# Side-chain preferences of a nanobody directed at a DUF3850 protein

The target is a bacterial DUF3850 domain-containing protein.

Target sequence: MSRQHHYLKCETEYFQAIECGEKKFEFRKNDRNFTEYDMVYLVETVQEIETGRTLPALEIKYILYGPAFGLPEEYCIFNW

Starting nanobody, numbered sequentially along the chain: EVQLVESGGGLVQAGGSLRLSCVASGITISLHLMAWYRQPPGNERDWVATIFEGLLFYADSVKGRFTVSRDNAKNTLYLQMNSLEPEDTATYYCWDLFHNIWGQGTLVTVSS

In silico complex, binder last:
Amino acid sequence: MSRQHHYLKCETEYFQAIECGEKKFEFRKNDRNFTEYDMVYLVETVQEIETGRTLPALEIKYILYGPAFGLPEEYCIFNW
Amino acid sequence: EVQLVESGGGLVQAGGSLRLSCVASGITISLHLMAWYRQPPGNERDWVATIFEGLLFYADSVKGRFTVSRDNAKNTLYLQMNSLEPEDTATYYCWDLFHNIWGQGTLVTVSS
């Protein structure tokens, strides 16, 4: 099983927080089978329109799958 | 340092309403997974509700009666509790997952 590469849209306020290091986690529906070692490419959007900016690849270091802490089963939290 | 301070608890009659506040410092609550828990007297803490970005999740026992919201400018998390029942009597805590930090709690007593 090889590592996957995920391109994910990210609204500008969260994108910028990740860019500056203030936000270090993502909360997503696990509709793409996110796993450790996968690479994530965050694509900046404003009101769902891409700005043309994408952050350098982020490697998933840790992932927590729901259900946990009120997270439904189909959701996960991961960081890099 | 990260601190969470709950307030707004008190004594209320069954069927009444109450709004709890949790003021945060040292974190930006809009970027964190925040939750409300409650601890009934003599029992374990139970999950009540979670907010993360635009997503809201509620325990079945409070759906339709409790609403979580936040005011990002005040860095404050709210829990609006309506149609209160005596079984809602508990100390209510706000919680930040990423730092695993709890507030001191605020007591809600619902009388019949």
């Amino acid at each position: 099983m090889s590592r996957q590469h995920h391109y994910l849209k990210c609204e500008t306020e969260y994108f910028q927080a990740i860019e500056c290091g203030e936000k270090k986690f993502e909360f997503r529906k696990n509709d793409r089978n996110f796993t450790e070692y996968d690479m994530v490419y965050l694509v900046e959007t404003v009101q769902e329109i891409e700005t043309g900016r994408t952050l350098p690849a982020l490697e998933i270091k840790y992932i927590l799958y729901g259900p946990a802490f009120g997270l439904p089963e189909e959701y996960c939290i991961f960081n890099w | 340092e990260v601190q969470l301070v709950e307030s707004g608890g008190g004594l209320v009659q069954a069927g009444g309403s109450l709004r709890l506040s949790c003021v945060a410092s040292g974190i930006t609550i809009s970027l964190h997974l925040m939750a409300w828990y409650r601890q009934p007297p003599g029992n374990e803490r139970d999950w009540v509700a979670t907010i993360f970005e635009g997503l809201l999740f509620y325990a079945d026992s409070v759906k339709g009666r409790f609403t979580v919201s936040r005011d990002n400018a005040k860095n404050t998390l709210y829990l609006q509790m309506n149609s209160l029942e005596p079984e809602d009597t508990a100390t209510y805590y706000c919680w930040d997952l990423f730092h695993n930090i709890w507030g001191q709690g605020t007591l809600v007593t619902v009388s019949s």

Every structure and effect described here is a prediction, and none rests on a binding measurement.

## The CDR loops and the target's aromatic residues

In the L31H/L97Y mutant, the binder's predicted hold on the target is weaker than in the starting design, which remains the reference. Originally, binder Leu31 in CDR1 rests against the target's Tyr14, Ala17 and Glu22, and Leu97 in CDR3 against target Phe69. The mutant cannot be placed reliably on the target, so its contacts are unknown, and neither mutation can be singled out.

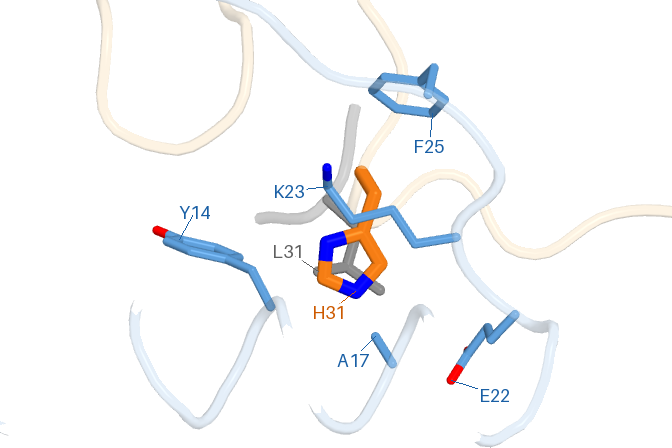
L31H beside target Tyr14, Ala17 and Glu22, with the old side chain gray, the new one orange and the target's residues blue. In every panel, a dashed line is a polar contact in that particular model; the description keeps to bonds found in a majority of the models.

With F52I, modelled binding moves upward, and this mutant becomes the reference. Binder Phe52 in CDR2 touches target Phe27, whereas isoleucine reaches both Phe27 and Ile77. Binder Glu53 also gains contact with Phe27, while Leu33 loses it. The compact, branched side chain probably fits this hydrophobic patch better than a ring does.

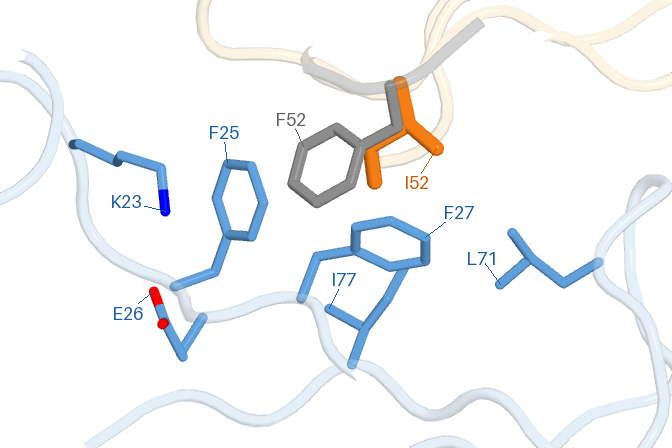
F52I near target Phe25, Phe27 and Ile77.

L97V is expected to lose affinity and is dropped. Valine still meets target Phe69, but the binder loses the hydrogen bond from Thr28 to Glu22, along with the contacts of Glu53 with Phe27 and Leu55 with Tyr75. Shortening this side chain may shift how the whole binder sits.

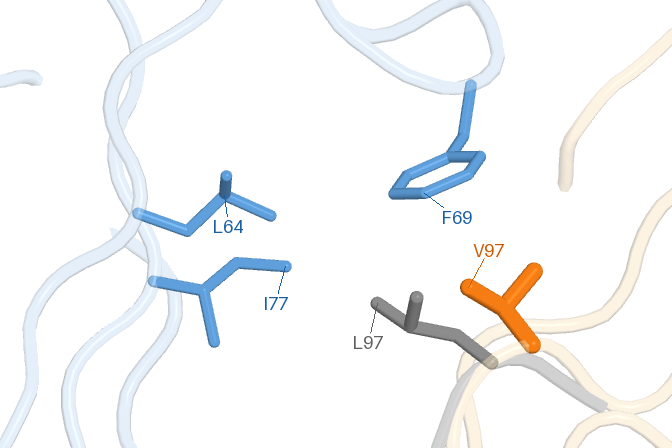
L97V near target Leu64, Phe69 and Ile77.

L55K/L97Y stabilizes the modelled complex, and both mutations join F52I in the reference. Lys55 in CDR2 keeps the leucine's contacts with target Phe27 and Tyr75, presumably through its aliphatic stem. Tyr97 extends beyond target Phe69 to Leu64 and Ile77, and binder Trp47 now meets Phe69 too. The wider coverage is a plausible source of the gain, although neither mutation is tested alone. Tyr97 is evidently acceptable here, which casts some suspicion on L31H in the earlier pair.

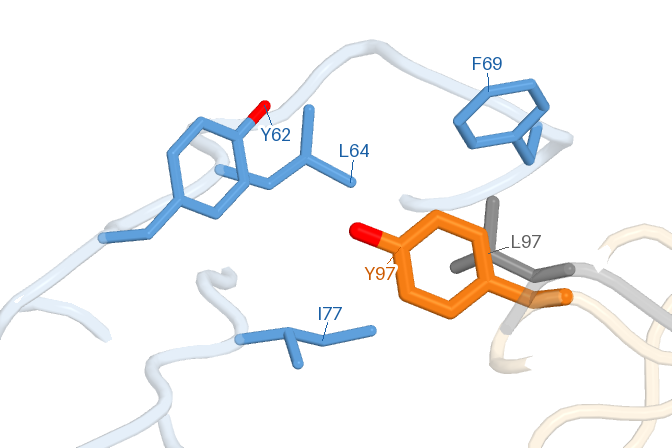
L97Y near target Leu64, Phe69 and Ile77.

## The target's Phe69–Pro72 loop and neighbouring strands

Checked in silico, F57V/F98Y looks like a major downgrade and is not kept. In the reference, binder Phe57 in CDR2 lies against target Leu71, Pro72 and Tyr75, and Phe98 in CDR3 against target Lys24. No dependable binding geometry emerges for the mutant. Losing the ring at 57 could be responsible, but the added hydroxyl at 98 cannot be excluded.

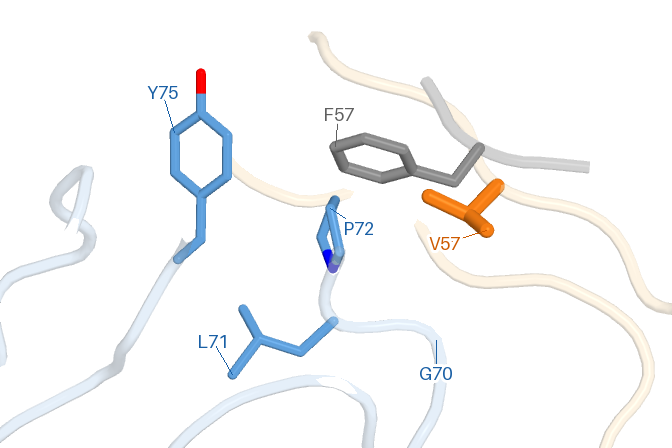
F57V near target Leu71, Pro72 and Tyr75.

Once I52L is made, the predicted interaction is severely undermined, so Ile52 stays. Both isomers touch target Phe25, Phe27 and Ile77 in this comparison. Binder Phe57 even gains target Gly70, and Glu53 escapes the nearby like charge of target Glu26. These contacts do not explain the loss, though the position of the branch may matter.

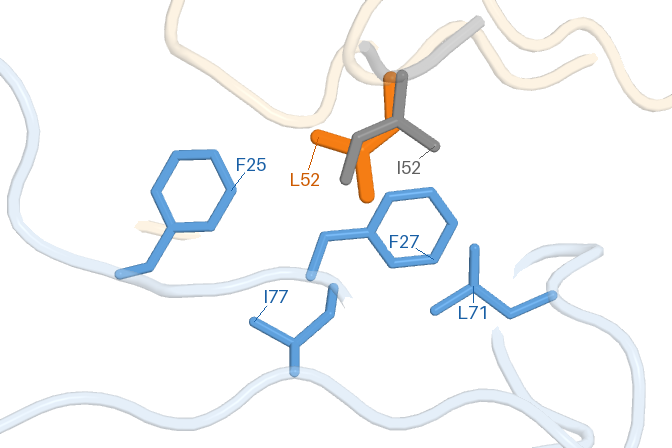
I52L near target Phe25, Phe27 and Ile77.

The L31M/T50Y mutant has a far weaker computed hold on the target and is discarded. It alters both the binder residue resting on target Tyr14, Ala17 and Glu22 and the CDR2 threonine that hydrogen-bonds to the backbone of target Phe69. No credible complex results. A bulky tyrosine may crowd that backbone, but its effect cannot be separated from the methionine's.

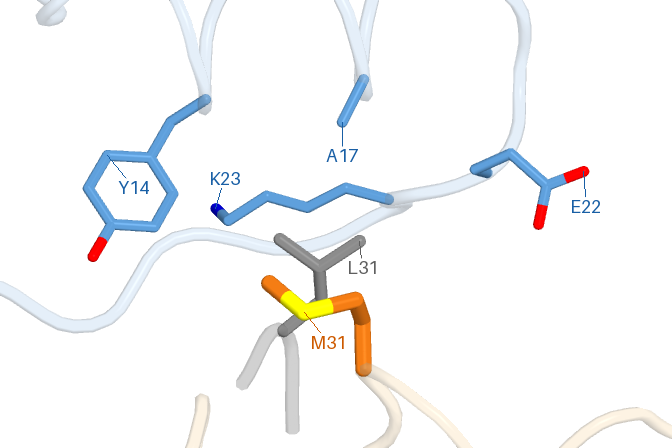
L31M near target Tyr14, Ala17 and Glu22.

After T50V, predicted binding moves downward, and Thr50 is retained. Valine has nearly the shape of threonine but lacks its hydroxyl, so nonpolar contact replaces the hydrogen bond to target Phe69. New contacts from binder Leu33, Phe57 and Phe98 to target Phe69, Gly70 and Asn79, respectively, do not compensate. The likely cost is a backbone polar group left without its partner.

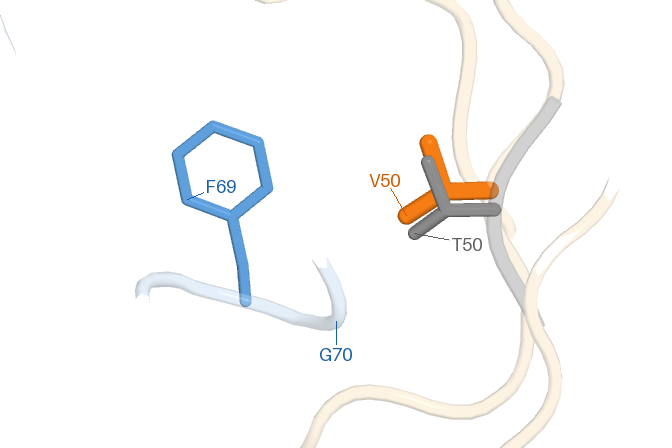
T50V beside target Phe69 and Gly70.

F57L is expected to lose much of the reference's affinity and is set aside. The binder's ring against target Leu71, Pro72 and Tyr75 gives way to a branched aliphatic group, and no reliable pose remains. Hydrophobicity alone appears insufficient, perhaps because a flat face suits the proline ring.

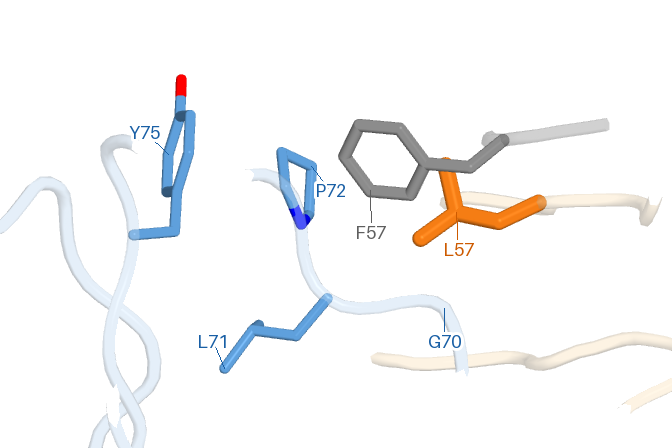
F57L near target Leu71, Pro72 and Tyr75.

F57R strongly destabilizes the modelled complex and is likewise rejected. Again the binder cannot be positioned with confidence. A flexible, charged arginine is probably a poor substitute for phenylalanine on the largely nonpolar surface of target Leu71, Pro72 and Tyr75.

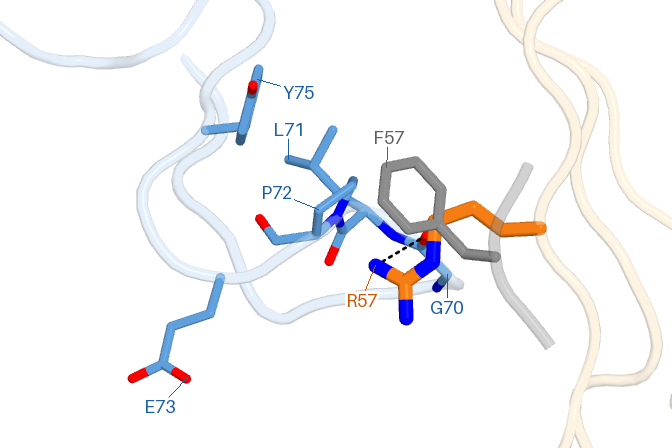
F57R near target Pro72, Glu73 and Tyr75.

Computationally, I52Y/F57Y looks like a steep downgrade, leaving the reference unchanged. The mutant has no trustworthy pose. Tyr52 returns a large ring to the patch of target Phe25, Phe27 and Ile77, while Tyr57 adds a hydroxyl to the ring that lay on Pro72. Either could interfere, so tyrosine at 57 cannot be judged on its own.

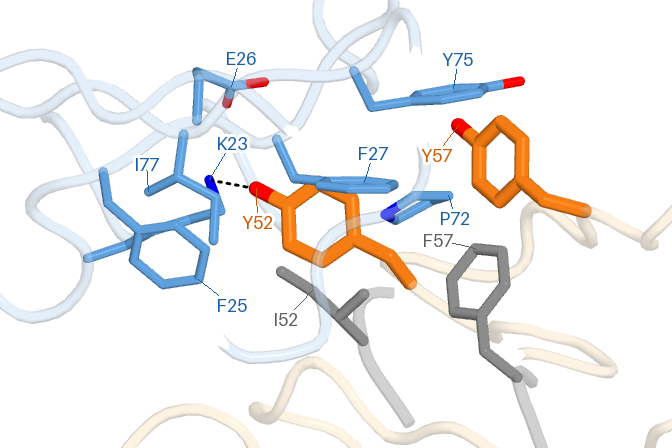
I52Y/F57Y near target Phe25, Phe27, Pro72, Tyr75 and Ile77.

With T50I in place, the predicted interaction is greatly weakened, and the mutation is dropped. Isoleucine touches target Phe69 and Gly70 but cannot form the backbone hydrogen bond, and binder Leu33 loses target Leu71. The penalty exceeds that of valine, suggesting that extra bulk compounds the loss of the hydroxyl.

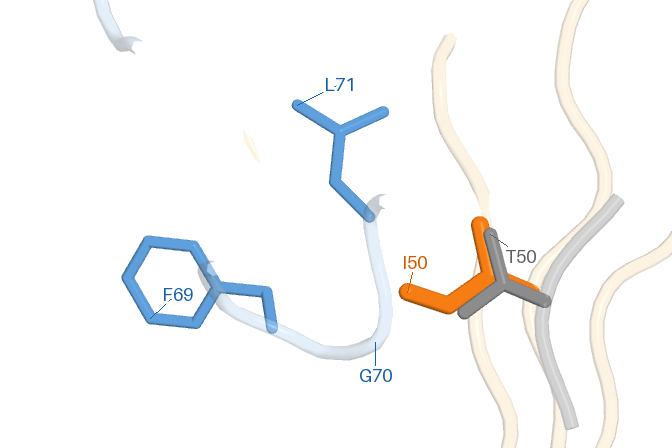
T50I beside target Phe69, Gly70 and Leu71.

## The surface around target Phe25 and Phe27

In the H32S mutant, the binder's modelled hold is stronger, and Ser32 enters the reference. Histidine and serine at this CDR1 position both only graze target Phe25. The changes lie nearby: binder Leu31 gains target Lys23, while Thr28 loses its hydrogen bond to Glu22. The benefit is probably indirect, with the smaller residue letting the loop settle differently.

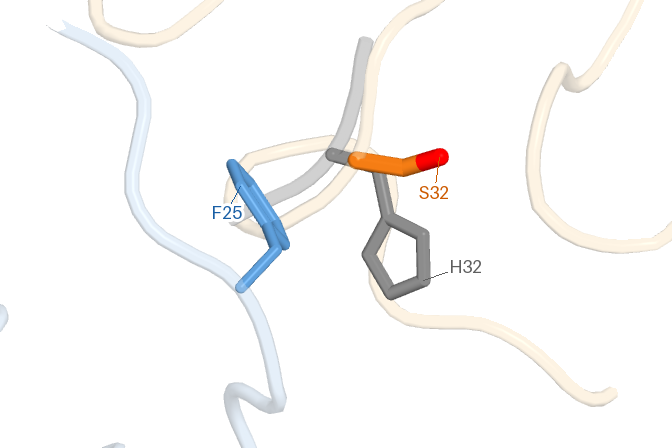
H32S beside target Phe25.

After I52A, predicted binding moves neither clearly up nor down, and Ile52 is kept. Alanine retains target Phe27 but no longer reaches Ile77. Binder Leu33 gives up target Leu71 for Phe25 and Ile77, apparently making up for the missing bulk. The Thr28 hydrogen bond to target Glu22 returns, and Leu31 loses Lys23. Position 52 thus seems to tolerate empty space better than a larger or differently branched side chain.

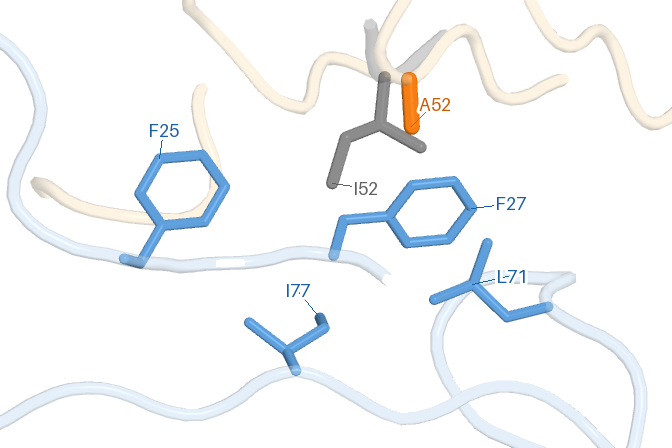
I52A near target Phe25, Phe27 and Ile77.

F57M is predicted to lose affinity and is not adopted. Binder Phe57 now spans target Phe27, Leu71, Pro72 and Tyr75. Methionine keeps Leu71 and Pro72 and adds Gly70, but misses both aromatic partners. Its flexibility may preserve a pose that leucine cannot, without matching the ring's coverage.

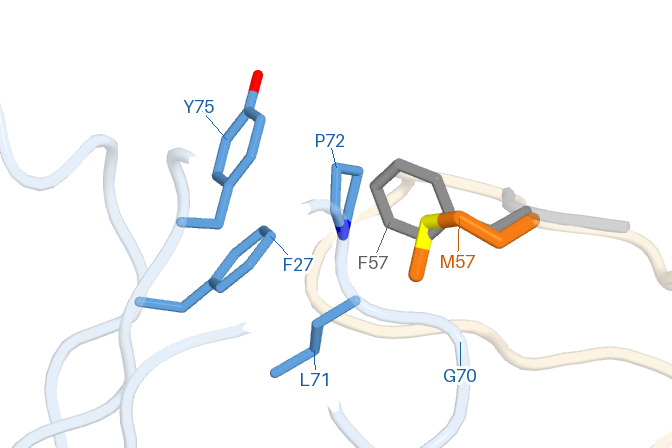
F57M near target Phe27, Gly70, Leu71, Pro72 and Tyr75.

S32Y destabilizes the computed complex, so Ser32 remains. Tyrosine makes fuller contact with target Phe25 and hydrogen-bonds to the backbone of Glu22, and the bond from binder Thr28 to Glu22 reappears. However, binder Leu31 loses target Lys23, Ile52 loses Ile77, and Phe57 loses Phe27. A large residue here seems to gain local contacts at the expense of the fit elsewhere.

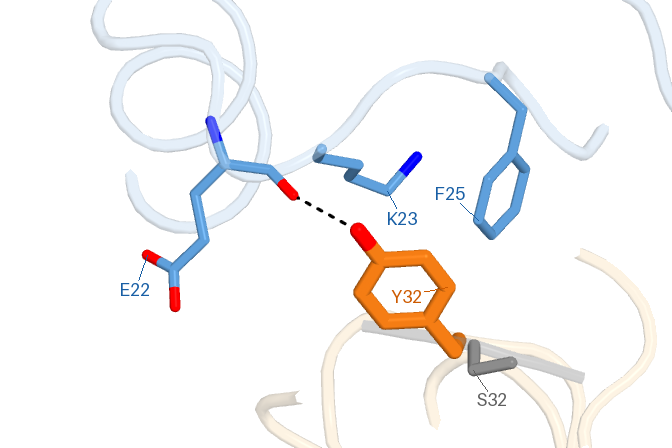
S32Y near target Glu22, Lys23 and Phe25.

## The interface as a whole

The best design carries H32S/F52I/L55K/L97Y. It is predicted to bind far better than the starting nanobody, with moderate confidence in the modelled interface.

Its sequence is: EVQLVESGGGLVQAGGSLRLSCVASGITISLSLMAWYRQPPGNERDWVATIIEGKLFYADSVKGRFTVSRDNAKNTLYLQMNSLEPEDTATYYCWDYFHNIWGQGTLVTVSS

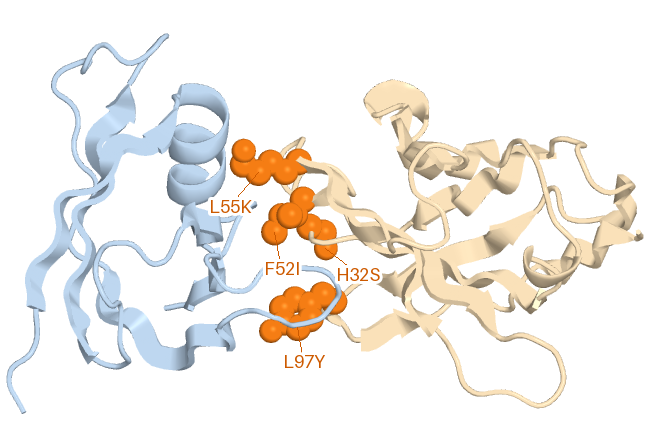
The complete complex, with the target pale blue, the binder pale orange and the side chains that differ from the start as orange spheres.

The predictions favor a binder that covers the target's hydrophobic strands and Phe69–Pro72 loop with closely fitted side chains. Binder position 57 prefers phenylalanine, spanning target Phe27, Leu71, Pro72 and Tyr75. Position 50 prefers threonine, small and able to hydrogen-bond to the Phe69 backbone. Isoleucine or alanine suits position 52 against Phe27, and serine suits position 32.

Tyr97, covering target Leu64 and Phe69, is favored together with Lys55 over Phe27 and Tyr75. Binder Trp47 and Trp95 also flank Phe69, and Glu53 forms a salt bridge with target Lys23, though none of these three is varied. Leu31, on the target's helical Tyr14 and Ala17, and Phe98, on Phe25 and Ile77, are replaced only within unfavorable pairs, so keeping them is prudent.

The modelled results argue against non-aromatic residues at 57, nonpolar or bulky ones at 50, leucine or a ring at 52, a ring at 32 and valine at 97. They also caution against choosing a side chain for its added contacts alone, since these can come with a poorer fit across the rest of the interface.